Interviewer: The target is a WXG100 family type VII secretion target from Micrococcales, possibly just one domain of the protein, and the binder is a nanobody.

Target sequence: MAWLGMNDDEVHAQGNVLHQQAEAIQQLIGKVDQEVESLKANWQGEDSRQFEQEWTGTHRPELQKAKKLLEDMKLTIDREVQQQRSTSSQY

Starting nanobody: QLQLVESGGGLVQAGGSLRLSCTASGSFFGMGWFRQGPGKEREFVAYIFLLVGKTYYADSVKGRFTISRDNAKNTLYLQMNSLKSEDTAVYYCAAISLDSSDNYRVWGKGTRVTVSS

This is the structural model for those sequences.
Amino acid sequence: MAWLGMNDDEVHAQGNVLHQQAEAIQQLIGKVDQEVESLKANWQGEDSRQFEQEWTGTHRPELQKAKKLLEDMKLTIDREVQQQRSTSSQY
Amino acid sequence: QLQLVESGGGLVQAGGSLRLSCTASGSFFGMGWFRQGPGKEREFVAYIFLLVGKTYYADSVKGRFTISRDNAKNTLYLQMNSLKSEDTAVYYCAAISLDSSDNYRVWGKGTRVTVSS
Repeated sequence: MAWLGMNDDEVHAQGNVLHQQAEAIQQLIGKVDQEVESLKANWQGEDSRQFEQEWTGTHRPELQKAKKLLEDMKLTIDREVQQQRSTSSQY
Repeated sequence: QLQLVESGGGLVQAGGSLRLSCTASGSFFGMGWFRQGPGKEREFVAYIFLLVGKTYYADSVKGRFTISRDNAKNTLYLQMNSLKSEDTAVYYCAAISLDSSDNYRVWGKGTRVTVSS
């Protein structure tokens, strides 16, 4: 099935964008992880604990869910294209 | 090239106020202020986590200092009220760049604040 009238090149380009967005989220998570650890070394107190708790308990998991959604969307696209090509090759 | 330039330091009497500024270029996910007093190690003062816009403070300055940012000017501010002699230090601006893979944290040159009795 062609996705919403898209040809194979358009579907492939959309999958590449999803992959690139997922990788960008992972890079952001890595950079914030480093900042959280750096601040802990030089910052003690209530706000330090709150910053770490908010990152690890809320924001980081939200970003991981967004990354996973993008990965799942790409997997779905790849599976639909593969099924369409396999059906066509039987004839 | 990322550069951070602080300004606004000076001599002020205890109980007075100062406003520090830090100008920067580029994209950041966090910016903050640190300080180093005479004969002391550098310590955290205040921080903005730009991803969500939330601010954080060291216990010693909470309620007296306010960190803020003007996104249009890409400028970080530290409003310091009710200054005490223990606030005497060189104040450094710091930022965490989104634009460089090798530069985890970029520091300014510092601006001196002296609080007299």

Where do they meet?

Designer: On a mostly helical surface, where the target's V32, L39, W43, F51 and W55 offer hydrophobic packing among the charged K31, E35, D47 and E54. Every structure and outcome here comes from computation, not measurement. Numbering runs sequentially along each chain, without an antibody scheme, and the parent sequence is the best design so far.

Interviewer: If Y56S and S97Y were made in the nanobody, would binding suffer?

Designer: Yes, predicted binding suffers badly. Y56 lies against the target's W43, D47 and F51 and hydrogen-bonds to E54, while S97 only grazes K31. The variant has no reliable pose. Serine may leave a hollow, or the new tyrosine may crowd its neighbours.

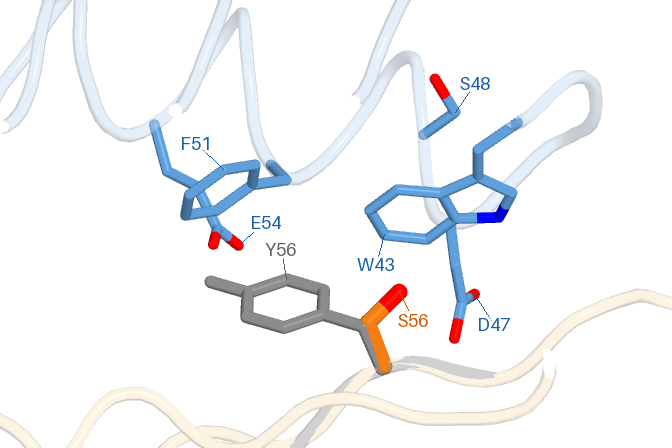
Y56S is overlaid on the parent pose near target W43, D47, F51 and E54, with the old side chain gray, the new one orange and target residues blue. Throughout, dashed lines are the polar contacts of just the one model drawn; the text counts only contacts that most of the models share.

Interviewer: Classify the effect of G53D: enhancing, neutral or detrimental?

Designer: Neutral, as predicted, so the parent sequence stays. Neither glycine nor aspartate makes a lasting target contact there, which may be why this design tolerates the charge.

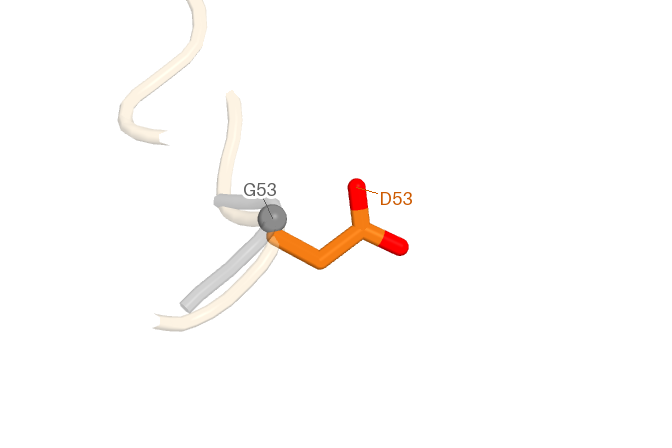
G53D is shown with no target residue close enough to draw.

Interviewer: Hypothetically, would V52L with L98I make binding worse or better?

Designer: Far worse, in the prediction. V52 rests on the target's H59, and L98 makes a backbone hydrogen bond to its K31. Both edits keep the hydrophobic character but change the shape, and the binder's placement becomes uncertain. The contacts don't explain so large a drop.

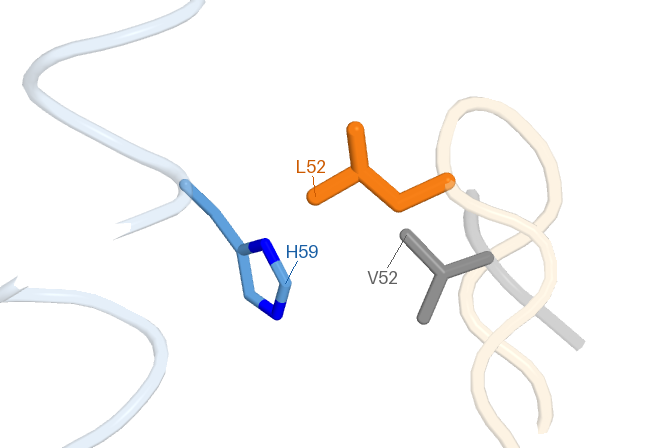
V52L is shown beside target H59.

Interviewer: Is V52Y with R105T an upgrade?

Designer: No, a large predicted downgrade, with no dependable pose. R105 forms a salt bridge with the target's E35 and a hydrogen bond with S38, and threonine lacks its charge and reach. Tyrosine may also be too bulky beside target H59, so either edit could be responsible.

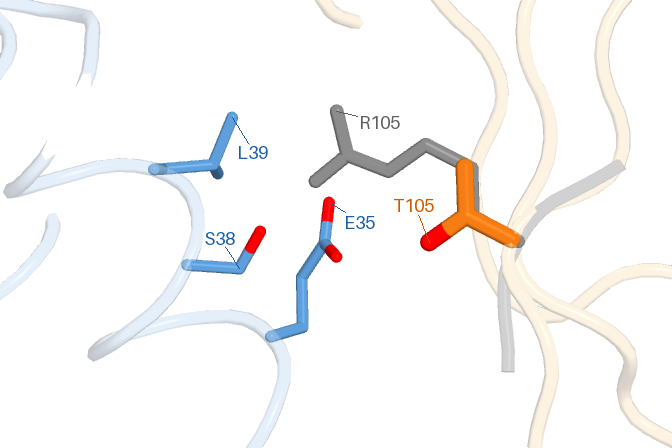
R105T is overlaid on the parent pose near target E35, S38 and L39.

Interviewer: Would binding suffer with Y56L and Y104E?

Designer: Yes, it is expected to suffer, and the new contacts are unclear. Leucine cannot reproduce Y56's aromatic packing or its hydrogen bond to target E54. Y104 packs and hydrogen-bonds at the target's Q34 and E35, where a glutamate might meet charge repulsion.

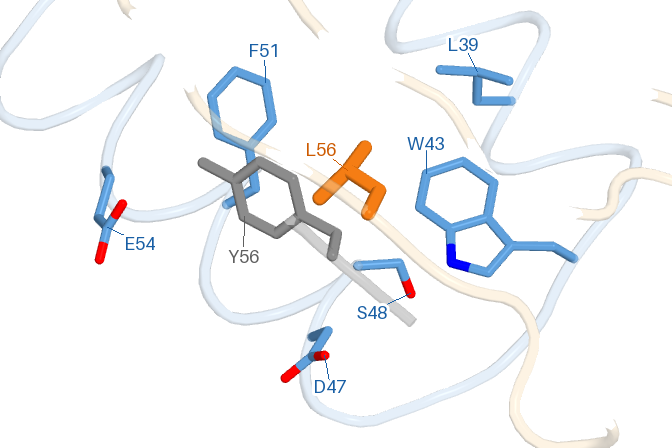
Y56L is shown among target residues including W43, D47, F51 and E54.

Interviewer: How would you classify R105W alone?

Designer: Strongly detrimental to predicted affinity. The binder no longer settles into a clear position. Tryptophan is bulky and uncharged, so I infer that pairing with the target's E35 matters and a large ring is no substitute.

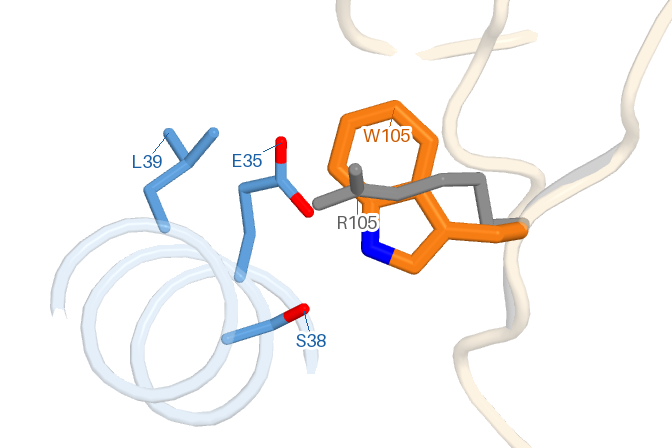
R105W is overlaid on the parent pose near target E35, S38 and L39.

Interviewer: Would Y104A make this binder worse or better?

Designer: Far better, by prediction, and this becomes the parent sequence. Alanine gives up the tyrosine's packing and hydrogen bonds with the target's Q34 and E35 and makes no steady contact itself. Meanwhile, the binder's N103 gains a hydrogen bond to target K31. Perhaps a small, neutral side chain lets the loop sit more comfortably. A residue can make contacts and still be a net cost.

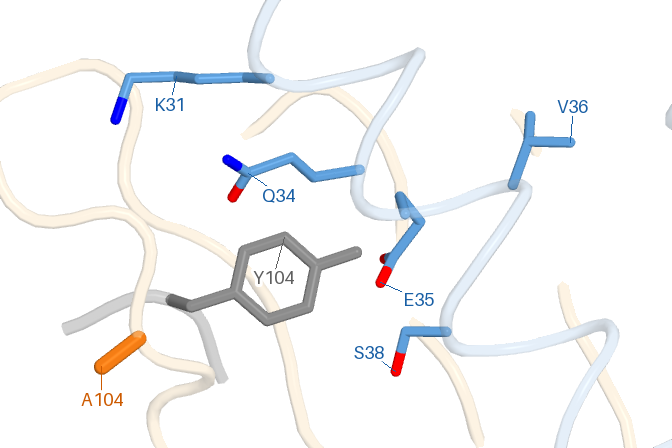
Y104A is shown with target residues including K31, Q34, E35 and S38.

Interviewer: Is L98V an upgrade on that?

Designer: No, a predicted downgrade. In this parent sequence, L98 only brushes the target's L28 and K31, whereas valine makes a backbone hydrogen bond to K31. That apparent gain leaves the decline unexplained.

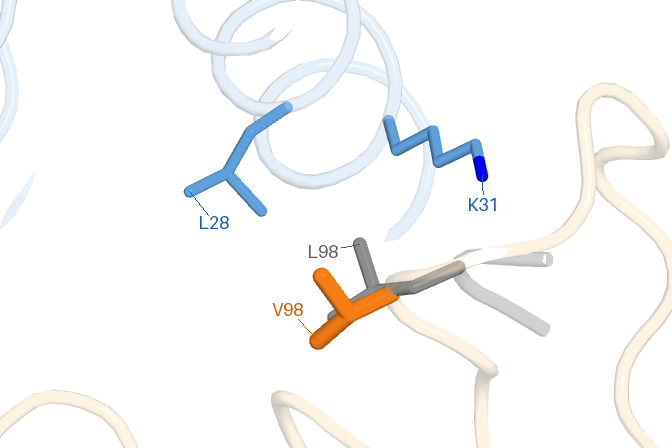
L98V is shown beside target L28 and K31.

Interviewer: If G30I and L98V were made together, would binding suffer?

Designer: No, modelled binding actually improves, and both join Y104A in the parent sequence. G30 has no steady contact, but isoleucine reaches the target's V32 and F51, while V98 just skims A24 and L28. The binder's F29 shifts from target K31 and E35 to W55, H59 and L63, and its F49 lets go of V32.

Since L98V alone ranks worse, the gain points to G30I, at least alongside valine. It probably fills hydrophobic space and steers F29 toward neighbours better suited to a phenyl ring.

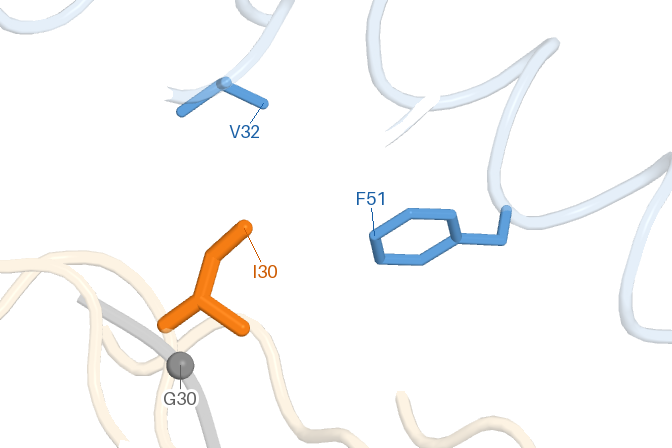
G30I is shown beside target V32 and F51.

Interviewer: Is Y47L with S100G enhancing, neutral or detrimental?

Designer: Highly detrimental in the prediction, with no trustworthy pose. Y47 hydrogen-bonds to the target's E35 and packs against E35, L39 and F51, while S100 touches A24. Leucine loses both ring and hydroxyl, and glycine may loosen the loop, but their effects can't be separated.

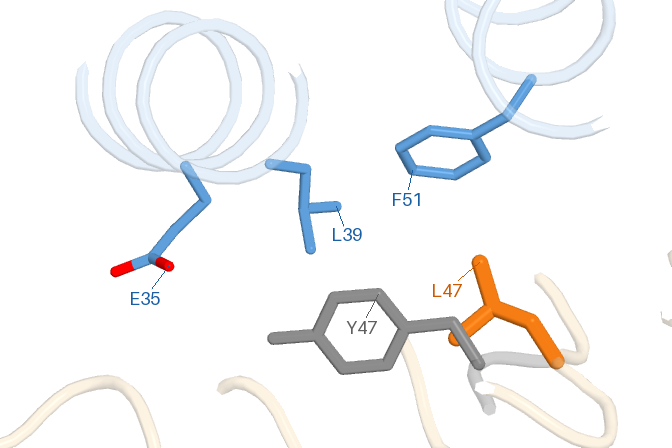
Y47L is shown with target E35, L39 and F51.

Interviewer: Hypothetically, is binding worse or better with F49I and D99S?

Designer: Much worse, as computed. F49 nestles against the target's F51, E54, W55 and H59, a largely aromatic patch that isoleucine may cover poorly. D99 makes a backbone hydrogen bond to target K31. Serine could keep that in principle, but the pose is too uncertain to tell.

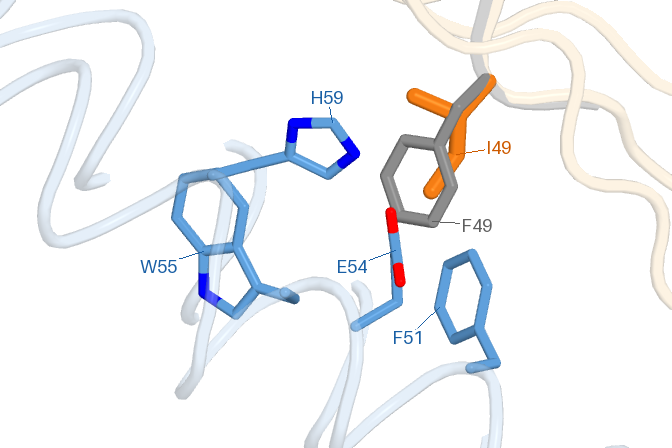
F49I is overlaid on the parent pose near target F51, E54, W55 and H59.

Interviewer: Is Y47F with R105E an upgrade?

Designer: No, a steep predicted downgrade, and no clear binding arrangement emerges. Both original residues engage the target's E35. Phenylalanine removes the hydrogen-bonding hydroxyl, and glutamate replaces a salt bridge partner with a like charge. Together they probably leave that carboxylate poorly matched.

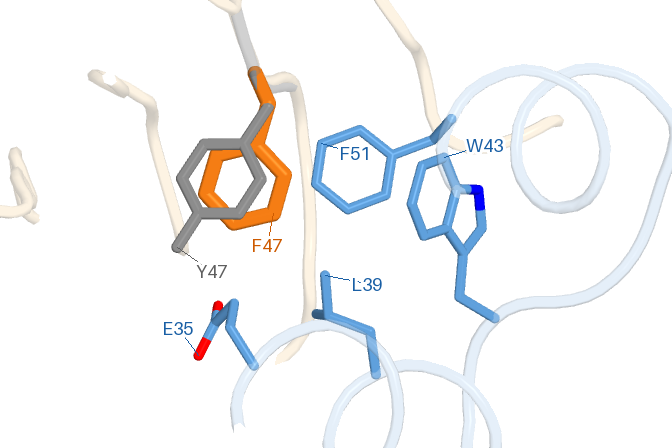
Y47F is overlaid on the parent pose near target E35, L39, W43 and F51.

Interviewer: Would binding suffer with F49Y and V52A?

Designer: Yes, it is predicted to suffer greatly. F49 and V52 both lean on the target's H59. An added hydroxyl may be hard to bury there, and alanine offers less packing surface, though without a reliable pose both are inferences.

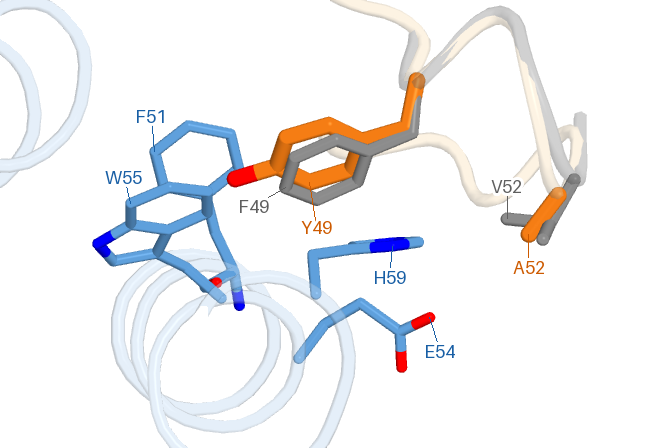
F49Y and V52A are overlaid on the parent pose near target F51, E54, W55 and H59.

Interviewer: How would you classify G53D on the current parent sequence?

Designer: Strongly detrimental to computed binding. Position 53 still has no stable target contact, before or after. The binder's Y56 gains a hydrogen bond to target E54, but its F29 loses W55, H59 and L63. Aspartate may indirectly upset that packing, which the starting design lacks. That could explain why the same edit is neutral there.

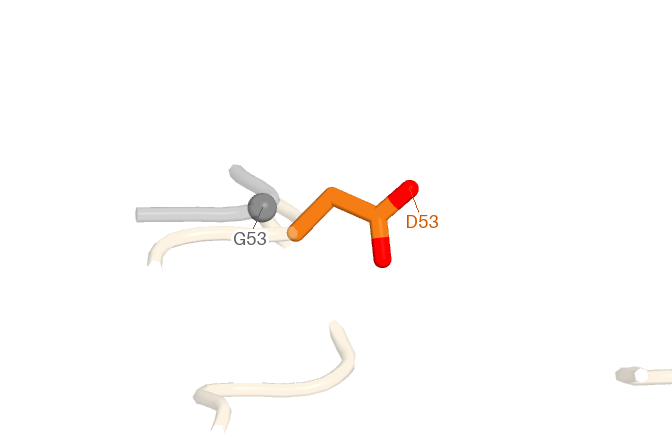
G53D is shown with no target residue within drawing range.

Interviewer: Would F49L with D102Q make binding worse or better?

Designer: Far worse, the prediction says, and the binder's position is unresolved. D102 has only a glancing contact with target K31, while F49 sits against the aromatic patch. Losing the flat ring is a plausible cause, although the lost charge could contribute.

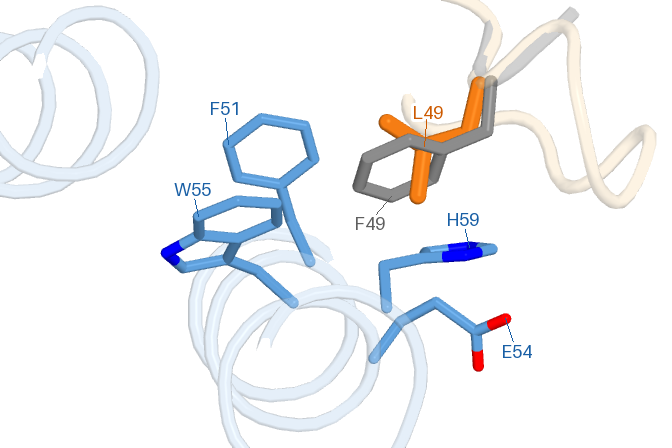
F49L is overlaid on the parent pose near target F51, E54, W55 and H59.

Interviewer: Is F49W with N103P an upgrade?

Designer: No, more of a predicted sidegrade, so neither is kept. Tryptophan retains the target's F51, E54, W55 and H59 and adds V32. However, the binder's I30 loses target F51 and its I96 loses V32, which may cancel the gain. Proline, like asparagine, only grazes target K31.

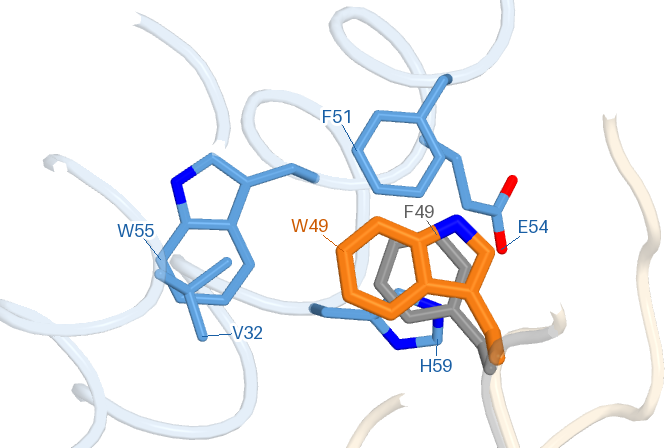
F49W is shown with target V32, F51, E54, W55 and H59.

Interviewer: Which design comes out best overall?

Designer: The one carrying G30I, L98V and Y104A. Its predicted binding is far better than the start's, with moderate confidence in the interface.

Final nanobody: QLQLVESGGGLVQAGGSLRLSCTASGSFFIMGWFRQGPGKEREFVAYIFLLVGKTYYADSVKGRFTISRDNAKNTLYLQMNSLKSEDTAVYYCAAISVDSSDNARVWGKGTRVTVSS

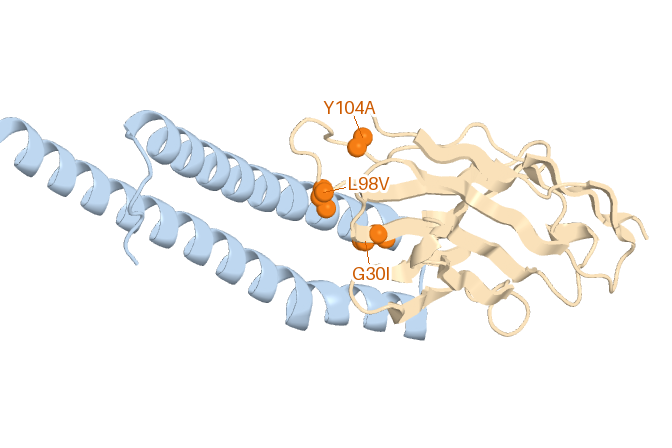
The whole final complex shows the target in pale blue and the binder in pale orange, with side chains that differ from the start as orange spheres.

Interviewer: What does this target want from a binder?

Designer: The predictions favor broad hydrophobic cover supported by matched charges. The binder's F29 and I30 cover the region around target V32, with F29 reaching W55 and L63. F49 and V52 meet target H59, while F34, F44 and Y56 together cover its L39, W43 and F51. Position 49 appears to suit phenylalanine or tryptophan, though every replacement there comes with another edit.

Among polar contacts, they favor keeping Y47 and R105 at the target's E35, K54 opposite its E54, and K62 opposite its D47. The binder's S97 and D99 hold target K31 through backbone hydrogen bonds, and small, neutral alanine is preferred at 104.

They disfavor replacing R105, and adding aspartate at 53 once I30 and V98 are present. Paired edits also caution against changing Y47, V52 or Y56, or putting isoleucine, leucine or tyrosine at 49. Each edit is best judged in the sequence that will carry it.